Scientist: The target is a DUF1349 domain-containing protein from Daejeonella, possibly just one domain of it.

Its sequence: MSRLITLLLLIPTLLKAQNPEVYSGSIKAMPPFIVIDKMKEVKILSDSALIVTAGEKTDLHNPASGTAFFNNAPKLLFTPAKDFDFSAKVKPDFEGRYDGGAVLVYSDKDNWAKILFQYTGDKLILGNSVVKNKITDDSYFNIPQNREIYLRVTKVGRVFTFLTSQDGRQWEVVRNFVYHKTDNMMIGFYSQSPVGQDCAVEYSQIKYMGKE

The starting 65-residue minibinder: MKYRLAKVEIIRKGNTYTVKGEGVKIRVRADKKYLTIESLDTGIRFKIPKSIIDDKKTIYILVEE

Predicted starting complex, target first:
Amino acid sequence: MSRLITLLLLIPTLLKAQNPEVYSGSIKAMPPFIVIDKMKEVKILSDSALIVTAGEKTDLHNPASGTAFFNNAPKLLFTPAKDFDFSAKVKPDFEGRYDGGAVLVYSDKDNWAKILFQYTGDKLILGNSVVKNKITDDSYFNIPQNREIYLRVTKVGRVFTFLTSQDGRQWEVVRNFVYHKTDNMMIGFYSQSPVGQDCAVEYSQIKYMGKE
Amino acid sequence: MKYRLAKVEIIRKGNTYTVKGEGVKIRVRADKKYLTIESLDTGIRFKIPKSIIDDKKTIYILVEE
């Protein structure tokens, strides 16, 4: 019965360099979620709105060159149904270059996909990536220069679709893709501030429908 | 409602998972692909794919005060 105490003494010694933070909770707009990796704050605003604040030097990015792997950005994730439709309004408090917030599909450190609303230092864009076995397929999507945007992911059978909207009613397809790591997949949000001090990202009007 | 973040540590050793909540009472079930962690205070269940758990994983869950 005291084996947990012994494991705790070993765990702090082994994990000091990682310092991952995972938060888990529930709001009525989506299934119960966990939080992982380097988070500054999670604040629940309502049954369909929350803030995930990323601290400095937080990123989720595998450059297509294969020269680096960044995966410490705070992720708020839940396990979805077999098919789903998940959306939110995303409003990052943009200050530093590459500050942003995203809808995320996440299976493990080597397999994930994102649609990221980010500041380039010059303008606001959507960066979207599919990472399969560490290999990245990046695409960029130009948008009106509003500081909030709706992002959406759907899965129907094998087909994932990332979508965006300015008003939450008229949707544009950003990309379709097939994602092969669906057996162990979570979905949700992530926030980042790669070179800034922090980025608080409000995710509001959260909607989730799942179909088994 | 007031809430707090509760740390849950997960240690994998082969096919065995040891799960410890800090300041929260939990029940854990496992199947082939998932761990399901239940907060005994709220009854809320957190379904976590085993694939995101390396040797160790720290997660945080939201609990009510």

Where does the binder sit?

Colleague: Its strands lie against a largely nonpolar patch around the target's Pro32, Phe33, Ile34 and Ile36, and it also reaches the target loops bearing Thr79 and Asp183 to Met186. All structures and binding effects here are model predictions, with no assay behind them.

Scientist: In the binder, Arg45 grazes target Pro32, and Leu62 rests on target Gly25 and Ile44. Briefly: Arg45Asn + Leu62Ala and predicted binding?

Colleague: Impairs it greatly. The binder shifts, with Asn45 still grazing Pro32 and Ala62 only brushing target Phe33. Alanine is probably too short to replace leucine's packing, though either change could contribute.

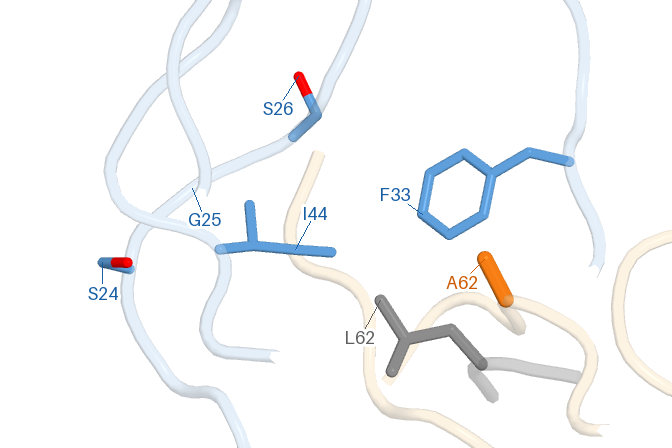
Leu62Ala near target Gly25, Phe33 and Ile44, with the old side chain gray, the new one orange and target residues blue. Throughout, dashed lines are the polar contacts of just the one model drawn; the text goes by what most predictions agree on, which may be fewer bonds.

Scientist: Tyr60Ile + Leu62Tyr replaces that leucine and a tyrosine that skims target Ile34 and Val35. I need a binder at least as good as the parent, the best design so far. Does this variant clear that bar?

Colleague: No, it is predicted to fall short. In a shifted pose, Ile60 forms a backbone hydrogen bond with Val35 and lies against it and target Met39. Tyr62 meets target Tyr23 and Phe33, leaving leucine's partners behind, which may outweigh those gains.

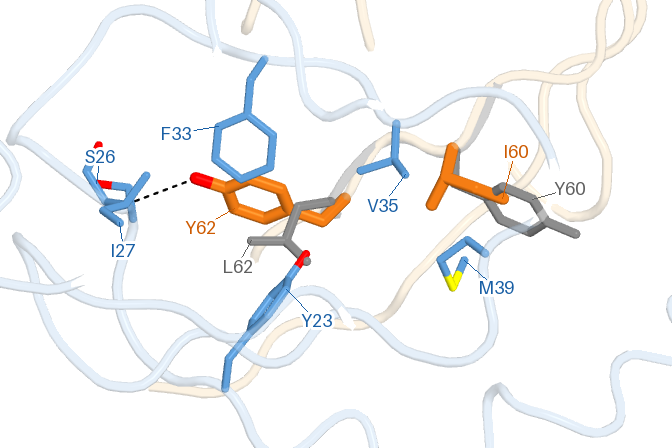
Tyr60Ile + Leu62Tyr near target Tyr23, Phe33, Val35 and Met39, with the old binder overlaid on the new pose.

Scientist: Binder Ile52, in a loop, leans on target Met186. What is the expected affinity change for Ile52Asn?

Colleague: A large decrease. The binder moves, and Asn52 hydrogen-bonds to the backbone of target Ser107 and Asn184. Such bonds partly just replace bonds to water, so they probably cannot repay the lost hydrophobic contact.

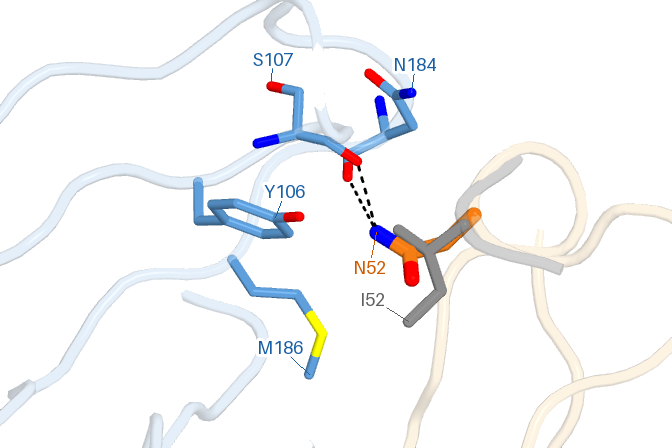
Ile52Asn near target Ser107, Asn184 and Met186, with the old binder overlaid on the new pose.

Scientist: Binder Lys57 lies against target Ile36, while Arg45 has its light touch on Pro32. With Arg45Val + Lys57Tyr, does the modelled binder become less sticky?

Colleague: Yes, much less, and no reliable pose emerges. Both changes remove a positive charge, and a rigid ring may fit poorly where lysine lay, but the cause is unresolved.

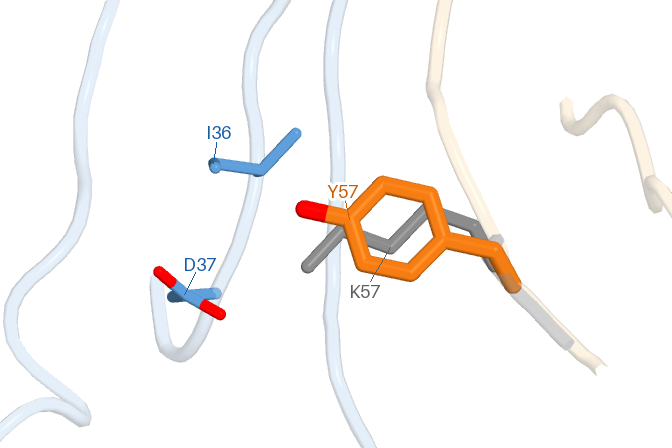
Lys57Tyr near target Ile36 and Asp37, with the variant overlaid on the parent's pose.

Scientist: Binder Tyr3 and Glu22 make no lasting contact with the target. Quick question: does Tyr3Arg + Glu22Tyr make it bind better?

Colleague: Yes, predicted binding goes up, and this becomes the parent. Arg3 brushes target Gly25 and Ser26, while Tyr22 stays clear. The pose shifts, bringing binder Leu62 against Ser26. Better seating on that loop may help, but neither change can be credited alone.

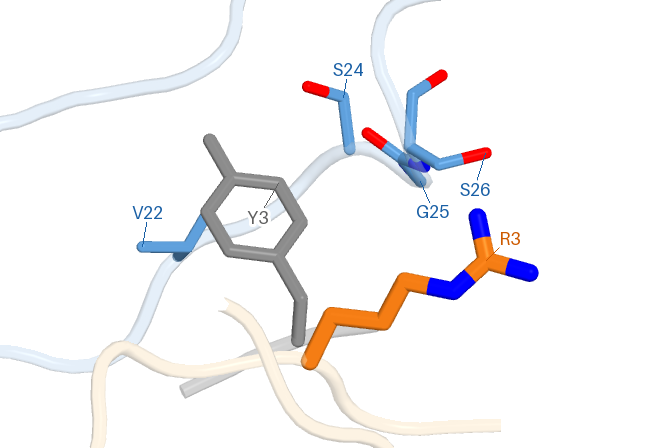
Tyr3Arg near target Gly25 and Ser26, with the old binder overlaid on the new pose.

Scientist: Binder Phe46 covers target Pro32, Phe33 and Ile34, and Arg45 still grazes Pro32. Consider Arg45Lys + Phe46Tyr. Does it raise, lower or preserve binding?

Colleague: Raises it, by prediction, so both changes carry forward. The pose adjusts, yet both residues keep the same partners. The charge and the aromatic ring are conserved, and the contacts don't explain the gain.

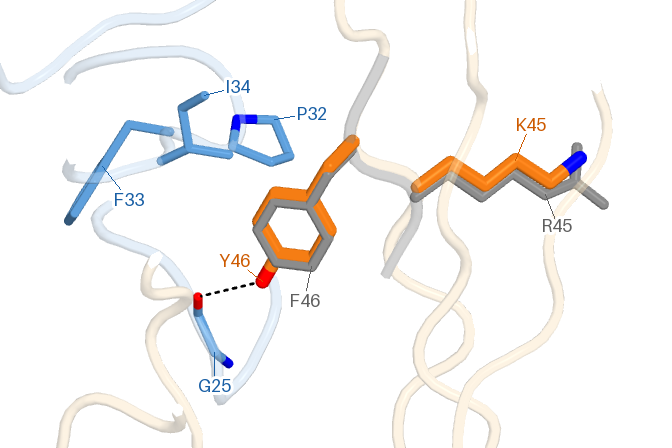
Arg45Lys + Phe46Tyr beside target Pro32, Phe33 and Ile34.

Scientist: Binder Arg3 now hydrogen-bonds to the backbone of target Ser26 and forms a salt bridge with target Asp47. Leu62 nestles among the target's Gly25, Ser26, Phe33 and Ile44. Briefly: Arg3Lys + Leu62Thr and binding?

Colleague: Severely impairs it in the prediction. The binder shifts, and Lys3 rests on Gly25 and Ser26 without either polar interaction. Thr62 loses steady contact, and binder Leu5 comes off target Val35. Lysine lacks arginine's broad hydrogen-bonding head and threonine lacks leucine's reach, so both may cost something.

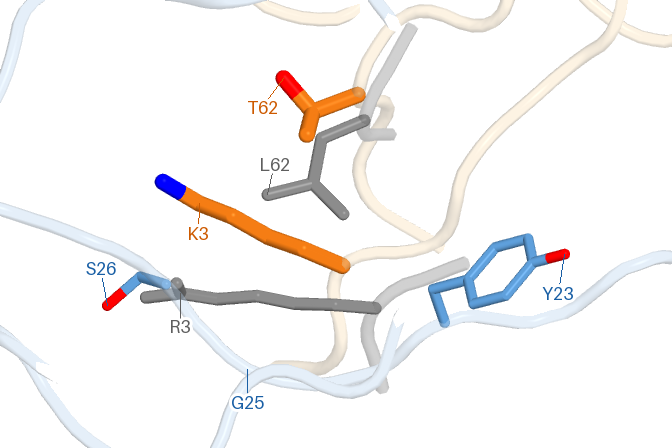
Arg3Lys + Leu62Thr near target Tyr23, Gly25 and Ser26, with the old binder overlaid on the new pose.

Scientist: In this parent, Tyr60 pairs backbone to backbone with target Val35 and presses on Val35 and Met39. Is Tyr60Val at least as good?

Colleague: No, it is predicted to fall far short, with no trustworthy pose. Valine suits strands and can make the same backbone bond, so the likelier problem is losing the ring's broad packing surface.

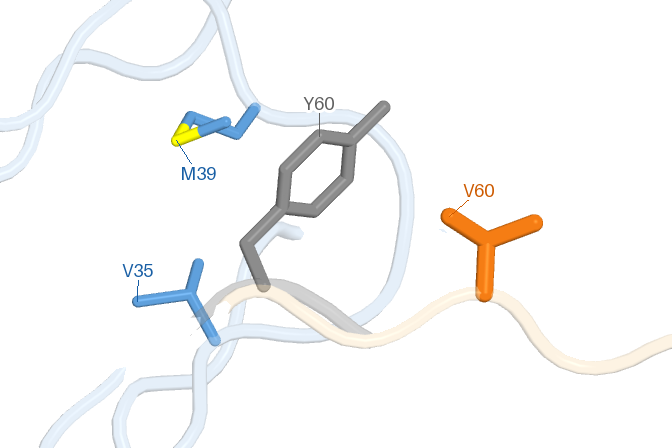
Tyr60Val near target Val35 and Met39, with the variant overlaid on the parent's pose.

Scientist: Binder Glu64, near the chain's end, touches target Ser24. What affinity change is expected for Glu64Pro?

Colleague: An increase, making this the parent. Pro64 has no steady target contact, while binder Ser51 gains a hydrogen bond to the backbone of target Asn184. Proline may stiffen the strand's end, or shedding the charge may help, but the contacts don't settle it.

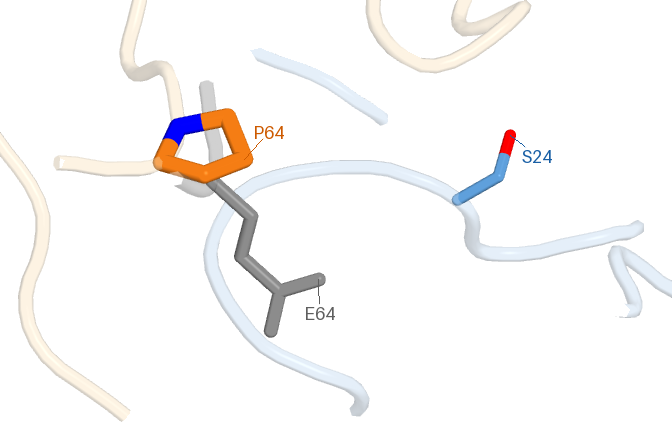
Glu64Pro near target Ser24.

Scientist: Binder Leu5 sits on target Met39 and Val42, and Ile59 on target Ile34 and Ile36. Does Leu5Gly + Ile59Lys make the binder less sticky?

Colleague: Yes, far less in the model, which cannot place it with confidence. Glycine removes a side chain and can loosen a strand, while lysine brings charge to a greasy patch. Either could be enough.

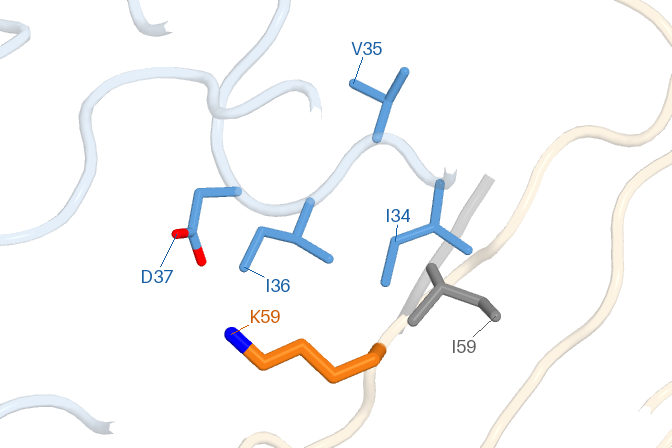
Ile59Lys near target Ile34 and Ile36, with the variant overlaid on the parent's pose.

Scientist: Binder Pro49 lies against target Asn184 and Met186, and Leu62 against the target's Ser26, Phe33 and Ile44. Does Pro49Asp + Leu62Ile improve binding?

Colleague: No, predicted binding is much worse, and the pose is uncertain. Aspartate puts charge where a nonpolar ring sat, and isoleucine branches closer to the backbone than leucine. Either might spoil the fit.

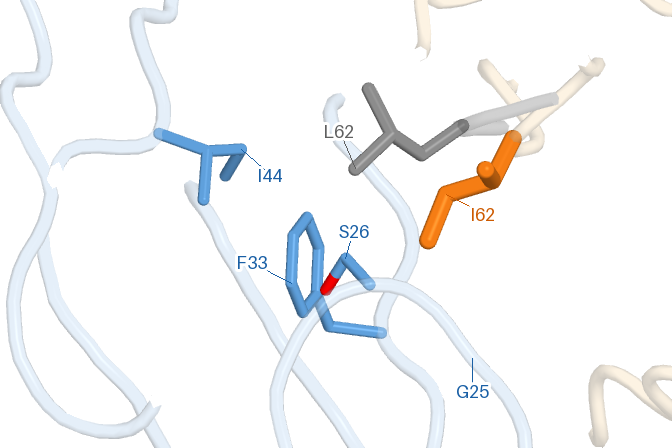
Leu62Ile near target Ser26, Phe33 and Ile44, with the variant overlaid on the parent's pose.

Scientist: The binder's own Ile44 contacts target Ser24, Gly25 and Pro32. Its Lys47 rests on target Thr79, with a backbone hydrogen bond. Does Ile44Lys + Lys47Leu raise, lower or preserve binding?

Colleague: Lowers it sharply, as modelled. Leu47 keeps both interactions with Thr79, but Lys44 loses Pro32, and binder Ser51 loses its bond to Asn184. That points toward position 44 needing a nonpolar side chain, without clearing Leu47.

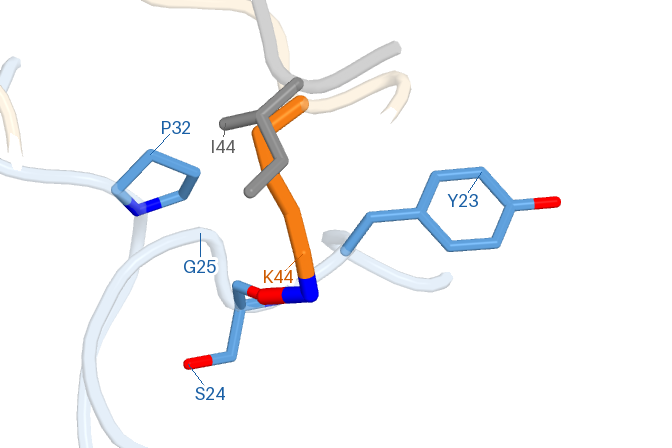
Ile44Lys near target Ser24, Gly25 and Pro32.

Scientist: Binder Arg3 bonds to the Ser26 backbone, and Tyr46 covers target Pro32, Phe33 and Ile34. Briefly: Arg3Met + Tyr46Phe and predicted binding?

Colleague: Impairs it. Phe46 keeps the same partners, whereas Met3 merely skims target Ser26 and Ile44. Methionine's side chain cannot donate arginine's hydrogen bond, a plausible cause, though tyrosine's hydroxyl may matter too.

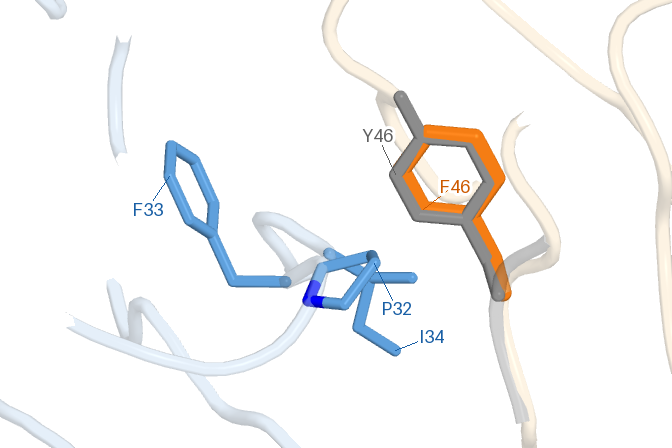
Tyr46Phe against target Pro32, Phe33 and Ile34.

Scientist: Leu5Asp replaces the binder leucine on target Met39 and Val42. Does that variant at least match the parent?

Colleague: No, it is predicted to fall well below, with no dependable pose. Burying a carboxylate against nonpolar side chains is costly. Together with the Gly5 variant, this suggests the position needs hydrophobic bulk.

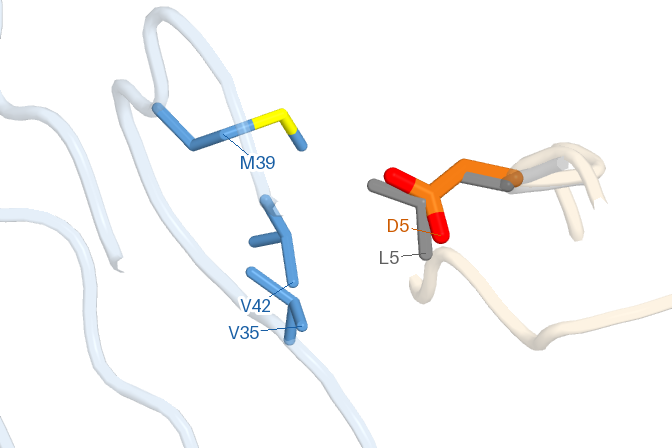
Leu5Asp near target Met39 and Val42, with the variant overlaid on the parent's pose.

Scientist: Binder Tyr34 hydrogen-bonds to the backbone of target Asp183, and Tyr60 holds target Val35 and Met39. What is the expected affinity change for Tyr34His + Tyr60Phe?

Colleague: None to speak of, so the parent stays. His34 only brushes Asp183 and target Asn184, and binder Ser51 loses its bond to Asn184. Phe60 keeps the backbone bond to Val35 and the packing on Met39. Given valine's result, the ring seems more important there than the hydroxyl.

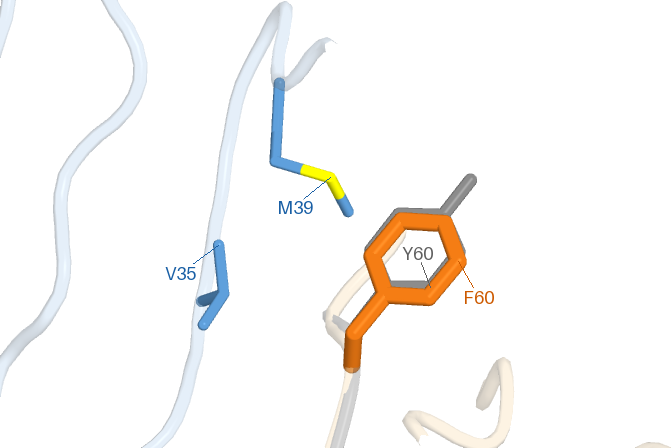
Tyr60Phe beside target Val35 and Met39.

Scientist: Leu62Gln replaces the leucine on the target's Ser26, Phe33 and Ile44. Does the binder become less sticky?

Colleague: Yes, much less, by prediction. Gln62 hydrogen-bonds to target Tyr23 in a shifted pose. Binder Thr58 pairs with the backbone of target Val22, but Leu5 leaves Met39 and Val42, and Tyr46 leaves Phe33. This lone change suggests that leucine's nonpolar fit holds the wider interface in place.

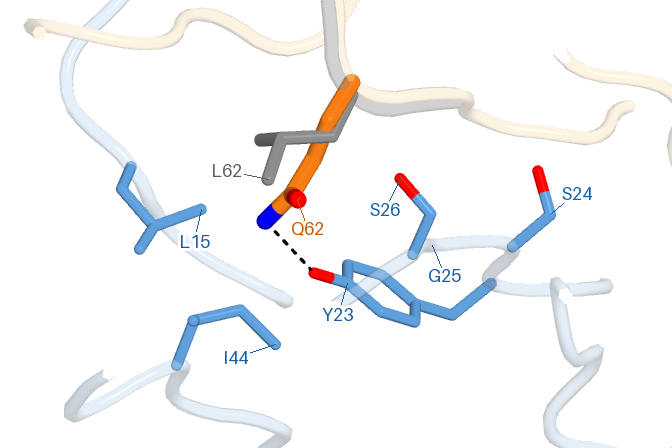
Leu62Gln near target Tyr23, Ser26 and Ile44, with the old binder overlaid on the new pose.

Scientist: Which design is best overall?

Colleague: The one carrying Tyr3Arg + Glu22Tyr + Arg45Lys + Phe46Tyr + Glu64Pro. It is predicted to bind far better than the start, with a confidently modelled interface.

Its sequence: MKRRLAKVEIIRKGNTYTVKGYGVKIRVRADKKYLTIESLDTGIKYKIPKSIIDDKKTIYILVPE

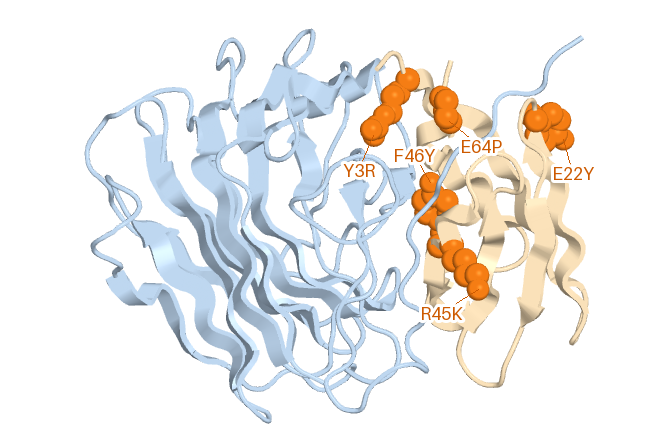
The final complex, with the target pale blue, the binder pale orange and side chains that differ from the start as orange spheres.

Scientist: So what does this target want from a binder?

Colleague: The predictions favor a broad hydrophobic face on the binder's strands. Single changes give the clearest evidence: Leu5 on target Met39 and Val42, Leu62 on target Phe33 and Ile44, an aromatic at 60 pairing with target Val35, and loop residue Ile52, which ends up against target Tyr106. Binder Ile44, Tyr46, Ile48 and Ile59 cover the target's Pro32 to Ile36 stretch, and Pro49 meets target Met186, though none is tested alone.

Around that face, the favored design has Arg3 bonding to target Ser26, Lys33 and Lys57 forming salt bridges with target Asp183 and Asp37, and proline at 64. The predictions argue against shrinking the hydrophobic anchors or making them polar or charged, even when the replacement offers new hydrogen bonds.